Engineer: The target is a bacterial HicB-like antitoxin domain-containing protein: MKSTNTILHYYAIFDPALEGGYNVVFPSFPGCVTFGRTFEEAKIKAREVLELWIEELLQEGQDVPLYFHHPIVDEIEIKSPQKINDRLCVR

The starting design is an antibody Fv: VH: QVQLVQSGAEVKKPGASVKVSCKASGYTLTSGLMNWMRQAPGQGLEWMGWISLANGNTKYADKFQGRVTFTLDTSISTAYMELSRLRSDDTAVYYCARFSLVSPNNQYWGQGTLVTVSS VL: DVVMTQSPLSLPVTLGQPASISCRSSQSFNEFFAKAFIHWYLQKPGQSPQLLIYKLSKRKSGVPDRFSGSGSGTDFTLKISRVEAEDVGVYYCMQSLDVQLTFGQGTKLEIK

Predicted complex (target, then binder):
Amino acid sequence: MKSTNTILHYYAIFDPALEGGYNVVFPSFPGCVTFGRTFEEAKIKAREVLELWIEELLQEGQDVPLYFHHPIVDEIEIKSPQKINDRLCVR
Amino acid sequence: QVQLVQSGAEVKKPGASVKVSCKASGYTLTSGLMNWMRQAPGQGLEWMGWISLANGNTKYADKFQGRVTFTLDTSISTAYMELSRLRSDDTAVYYCARFSLVSPNNQYWGQGTLVTVSS
Amino acid sequence: DVVMTQSPLSLPVTLGQPASISCRSSQSFNEFFAKAFIHWYLQKPGQSPQLLIYKLSKRKSGVPDRFSGSGSGTDFTLKISRVEAEDVGVYYCMQSLDVQLTFGQGTKLEIK
Repeated sequence: MKSTNTILHYYAIFDPALEGGYNVVFPSFPGCVTFGRTFEEAKIKAREVLELWIEELLQEGQDVPLYFHHPIVDEIEIKSPQKINDRLCVR
Repeated sequence: QVQLVQSGAEVKKPGASVKVSCKASGYTLTSGLMNWMRQAPGQGLEWMGWISLANGNTKYADKFQGRVTFTLDTSISTAYMELSRLRSDDTAVYYCARFSLVSPNNQYWGQGTLVTVSS
Repeated sequence: DVVMTQSPLSLPVTLGQPASISCRSSQSFNEFFAKAFIHWYLQKPGQSPQLLIYKLSKRKSGVPDRFSGSGSGTDFTLKISRVEAEDVGVYYCMQSLDVQLTFGQGTKLEIK
């Protein structure tokens, strides 16, 4: 950000990876992703990649979401539509 | 049409420094990352780091930390790579390449600059 | 750091035949992250490297559809369905996680 001391707020999702560490995505910026071996490392990398991503969007005159868009995260329960055994598909 | 044009070949002695220029035409150096790579004779590509074209921040590969400096002169649309305390194993073709983080298909490569380090 | 290991390093191919180049990463990339960080380059003789495939499987504009990329986990593949004379050169896989670039060693494709 070149012209103000404006603080921007965006949510990141830190999804524990099967091999350890955290996969990081930003719902407001599809394709802006990173990974850290620890939560602290993932946070540092998340900030770096997000800043670079937003800087490029702004320099190219593209839209950057400027509203605070607060996702709601909730748990949805269902009854299983079929019997499920221990052999689940790997995601 | 964007082009990156690098400075000409250089011959240096061990212990000297070299500064390679990378000039953009058809493009103002204001967005993306200018990456620097090198390629020793008969070998593969080695990443040296980048400089942000928006704000001048740098990231250097660990191997080059302390010996390499990237700079920009936006008034003449030129990026620079300076490598100090040259050794014979620094002989390589050095490339600049502008990469877009948001649009990875948007890349421009310089033609390469041969730097030969010999006694 | 992520290490990218290519095989084979030398690939002689008869014109018109398929070719396949493998790249193995030291870090696992699920399909989602492979589509963010895995790319392929071609360096033709005497030229700078040029982007061929980005985001695992997307062809750069002008790249023929005989080139395809795929993979996940630690294993990634570039395939050429029918090799033509213009395909001669050195192919590199590259990963870009953390905005740090790592290239494989290169695979030299030649017409035999």

How does it sit?

Analyst: All structures and binding effects here come from computed models of the complex, not measurements. HC and LC mark the antibody's heavy and light chains, each numbered sequentially; unprefixed residues are the target's.

The HC loops lie along an acidic helix. HC W50, HC L101 and HC V102 cover its hydrophobic L52, W53 and L57, while polar side chains meet E48, E55, E56 and E60. LC phenylalanines rest on the strands around V33, and LC D98 reaches T34 and K45.

Engineer: What happens with HC L33R, HC S100G and HC L101Y?

Analyst: This step is predicted to impair binding. HC S100 originally hydrogen-bonds to E56, and HC L101 rests against L52 and W53. The variant cannot be placed reliably, so its contacts are unknown.

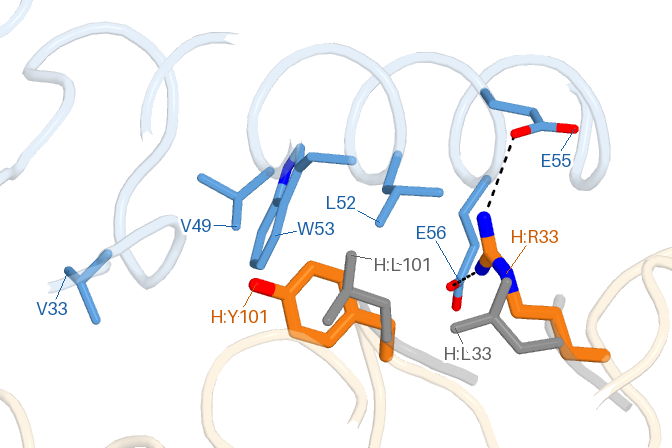
HC L101Y and HC L33R near L52, W53 and E56, with old side chains gray, new ones orange and target residues blue. The close-ups each come from a single predicted structure, whose polar contacts are dashed; some don't hold up in repeat predictions, and the text doesn't count them.

Engineer: And LC F32I, in CDR-L1?

Analyst: Predicted binding holds level. The ring covers V25 and V33, whereas isoleucine only grazes V33, suggesting that this aromatic packing is dispensable. The start remains the current lead.

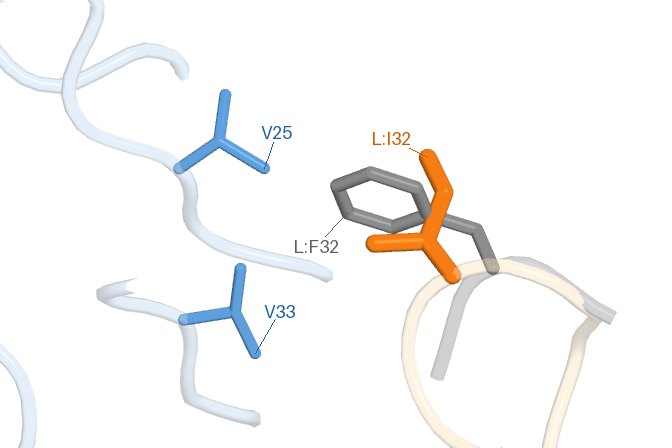
LC F32I beside V25 and V33.

Engineer: What about HC S100N, in CDR-H3?

Analyst: It is predicted to impair binding. Serine's hydroxyl bonds to E56; an amide may fit that spot poorly, but no dependable pose shows why.

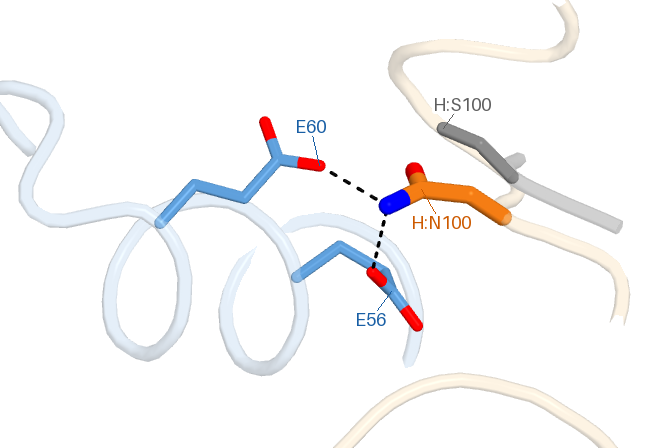
HC S100N with E56 and E60.

Engineer: HC S31H, HC K59Y and LC D98Q together?

Analyst: They are expected to impair binding. The original residues provide a hydrogen bond to E60 and salt bridges to E48 and K45, respectively. Which replacement matters is unclear, as is the variant's placement.

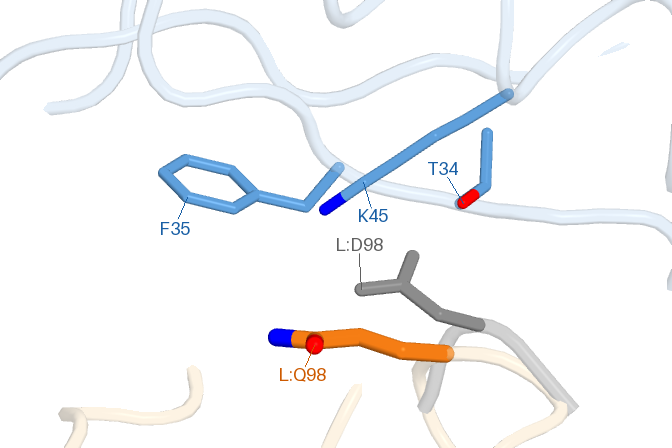
LC D98Q laid onto the earlier pose, near T34, F35 and K45.

Engineer: How do HC L33I, HC L101D and LC S28D fare?

Analyst: The prediction is impaired binding, with no trustworthy pose. Burying aspartate where leucine meets L52 and W53 is plausibly costly, though the other replacements could contribute.

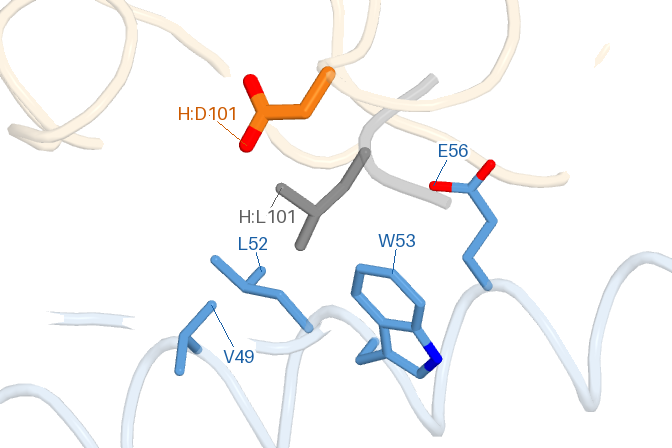
HC L101D overlaid on the earlier pose, beside L52, W53 and E56.

Engineer: And HC S103N?

Analyst: Little change in binding is predicted. Either side chain only skims E56, at the interface's edge.

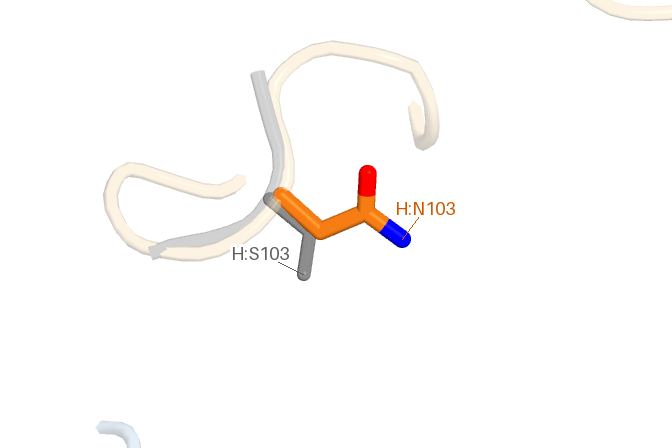
HC S103N, with no target residue close enough to draw.

Engineer: What of HC L101W, LC S28N and LC F33H?

Analyst: That combination is predicted to impair binding. Tryptophan may crowd the helix, and histidine is more polar than the phenylalanine lying across V33 to F35. Without a reliable pose, both explanations are tentative.

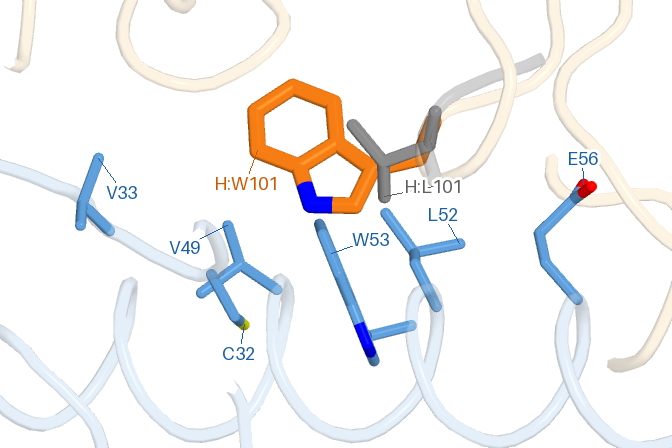
HC L101W among V33, V49, L52 and W53.

Engineer: LC F37L, in CDR-L1?

Analyst: It is predicted to improve binding greatly, giving a new current lead. Leucine sits against V33 just as phenylalanine does, so its smaller size may let the partners settle better. Elsewhere, HC S100 switches from E56 to E60, the HC G32 backbone bonds to E56, and HC K59 loses its bridge to E48.

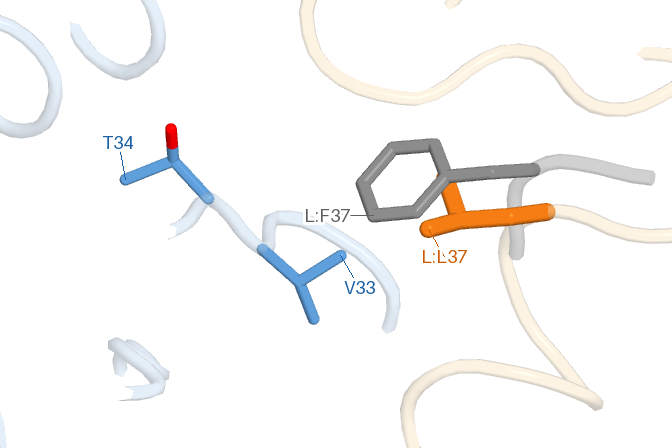
LC F37L beside V33 and T34.

Engineer: What does HC L33H do in CDR-H1?

Analyst: Predicted binding stays similar, so it is not kept. Histidine hydrogen-bonds to E56, which leucine hardly reaches, but HC G32 loses its bond there, perhaps an even trade.

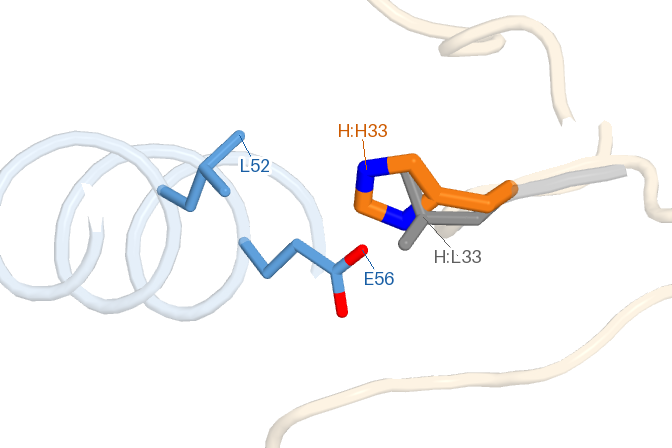
HC L33H with L52 and E56.

Engineer: Take HC T30F, LC F33Y and LC D98L.

Analyst: These are predicted to impair binding. The pose shifts, and the tyrosine bonds to D15. LC L98 lies against V49 and W53, abandoning aspartate's polar links to T34 and K45, which may be the cost.

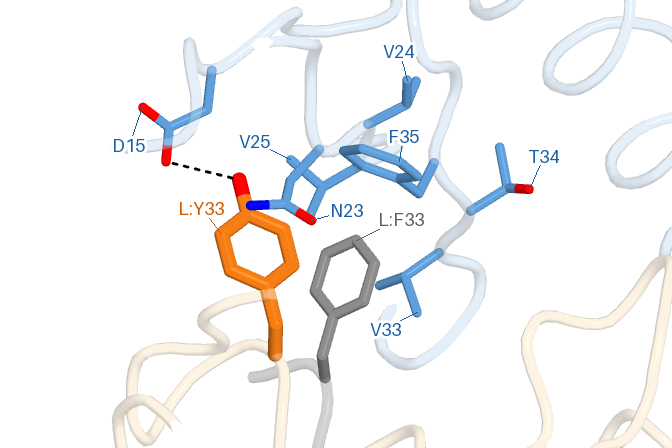
LC F33Y near D15, N23 and V33.

Engineer: HC S31N with HC V102L?

Analyst: The pair is expected to impair binding. HC N31 still meets Q59, and HC L102 retains valine's partners, W53, E56 and L57. Hydrogen bonds rearrange around E56, but the contacts offer no clear explanation.

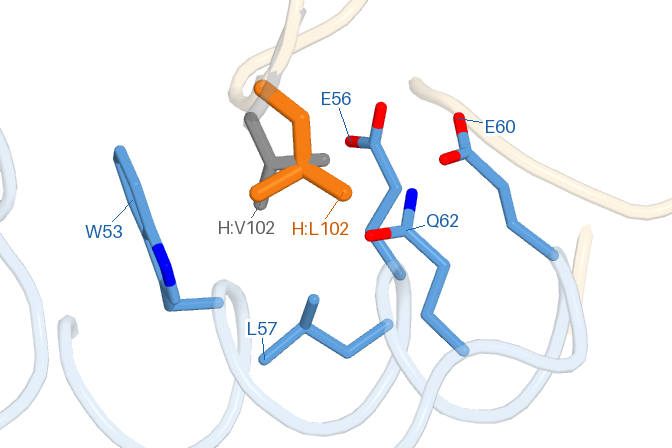
HC V102L beside W53, E56 and L57.

Engineer: And LC F33L with LC D98N?

Analyst: This step is predicted to improve binding and becomes the current lead. Leucine keeps N23 and V33 while releasing T34. Asparagine, in CDR-L3, retains the T34 hydrogen bond and K45 packing without the salt bridge. Polarity may matter more than charge there, though neither replacement is isolated.

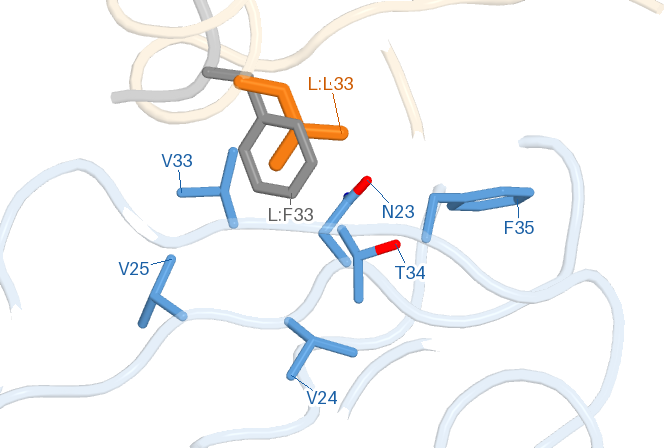
LC F33L near N23, V33 and T34.

Engineer: What about LC F29L and LC K60A?

Analyst: They are predicted to impair binding severely. Neither position steadily touches the target, before or after, yet LC L33 slips from N23 and V33 toward V25. One or both may support the loops' shape.

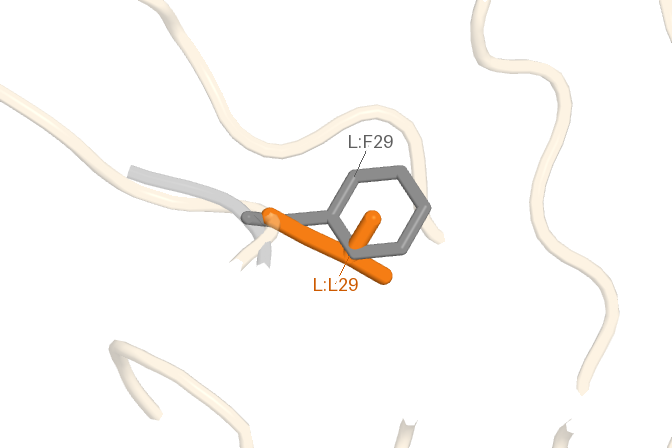
LC F29L, with no target residue near enough to show.

Engineer: HC N55S and HC N57K in CDR-H2, plus LC F32I?

Analyst: Improved binding is predicted, and all three enter the current lead. HC S55 preserves the hydrogen bond to E55, and HC S52 adds another. HC K57 just reaches E51, where positive charge may help, while LC I32 loosens the packing on V25. Credit cannot be divided among them.

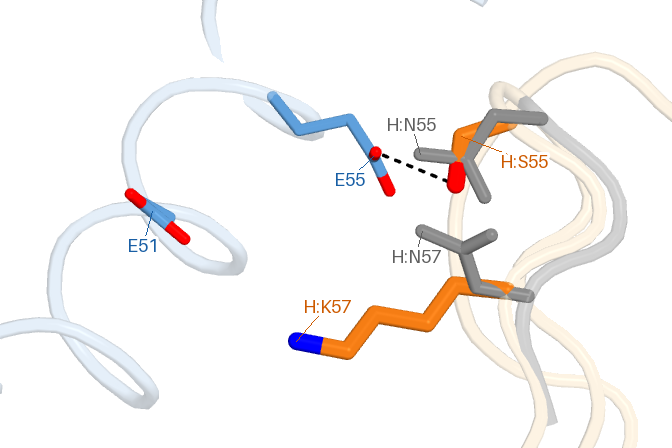
HC N55S and HC N57K with E51 and E55.

Engineer: How about HC S52D, HC L101R and LC N30E?

Analyst: The models predict sharply impaired binding. Aspartate swaps a hydrogen bond to E55 for a nearby like charge, and arginine loses leucine's contact with W53. These costs probably outweigh the new contacts of LC E30 with A17, L18 and N23.

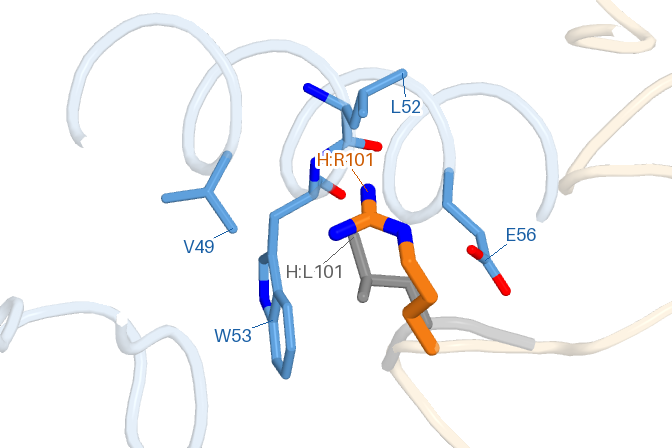
HC L101R near L52, W53 and E56.

Engineer: HC L101Y, LC L33V and LC N98H?

Analyst: Together they are predicted to impair binding greatly. All retain their partners, while tyrosine adds V49 and histidine adds F35, so the contacts leave the decline unexplained.

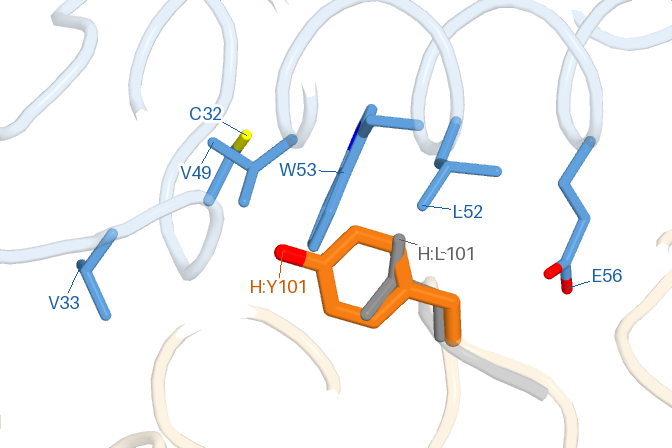
HC L101Y among V49, L52 and W53.

Engineer: What follows from HC A54S, HC S100R and HC S103R?

Analyst: Predicted binding is about unchanged, and the current lead stands. Serine gains a bond to E55, HC R100 pairs with E56 and E60, and HC R103 with E60. However, HC R98 loses E60, suggesting that the arginines compete.

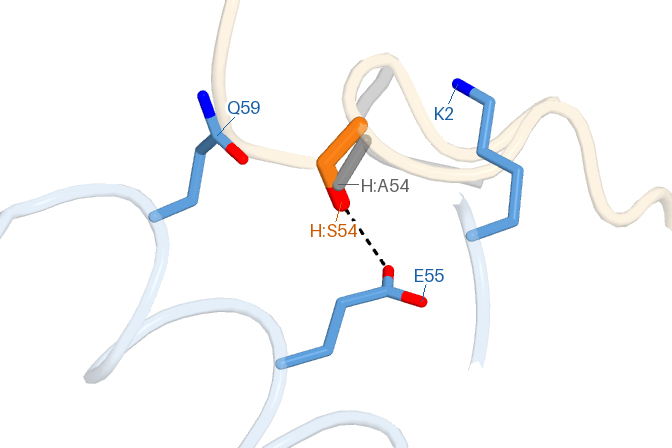
HC A54S beside E55 and Q59.

Engineer: And HC S31T?

Analyst: It is expected to leave binding much the same and is not kept. Threonine gives up serine's hydrogen bond to E60 but lies against both Q59 and E60, which may compensate.

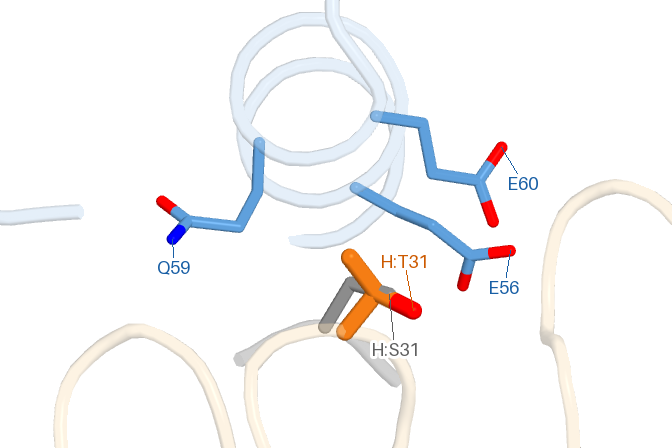
HC S31T with E56, Q59 and E60.

Engineer: Which design ranks highest overall?

Analyst: The one carrying HC N55S, HC N57K, LC F32I, LC F33L, LC F37L and LC D98N, confidently modelled and predicted to bind far better than the start: VH: QVQLVQSGAEVKKPGASVKVSCKASGYTLTSGLMNWMRQAPGQGLEWMGWISLASGKTKYADKFQGRVTFTLDTSISTAYMELSRLRSDDTAVYYCARFSLVSPNNQYWGQGTLVTVSS VL: DVVMTQSPLSLPVTLGQPASISCRSSQSFNEILAKALIHWYLQKPGQSPQLLIYKLSKRKSGVPDRFSGSGSGTDFTLKISRVEAEDVGVYYCMQSLNVQLTFGQGTKLEIK

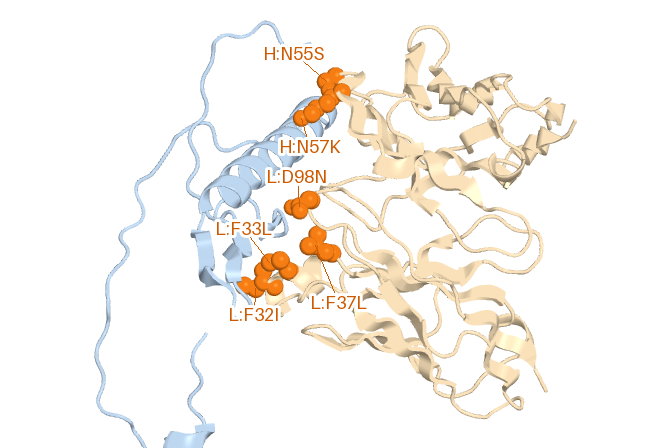
The final complex, with the target pale blue, the binder pale orange and side chains differing from the start as orange spheres.

Engineer: So what does this target want?

Analyst: On the helix, the predictions favor hydrophobic cover from HC W50, HC L101 and HC V102, bordered by serines at HC 31, 52, 55 and 100 that bond to glutamates, with HC R98 pairing with E60. On the strands, they favor leucine over phenylalanine at LC 37, the clearest single effect. Leucine at LC 33 and asparagine at LC 98 are supported as a pair.

They disfavor asparagine at HC 100. From combined replacements, they also caution against aromatic or charged residues at HC 101, an acid facing E55, and disturbing LC F29 and LC K60 together.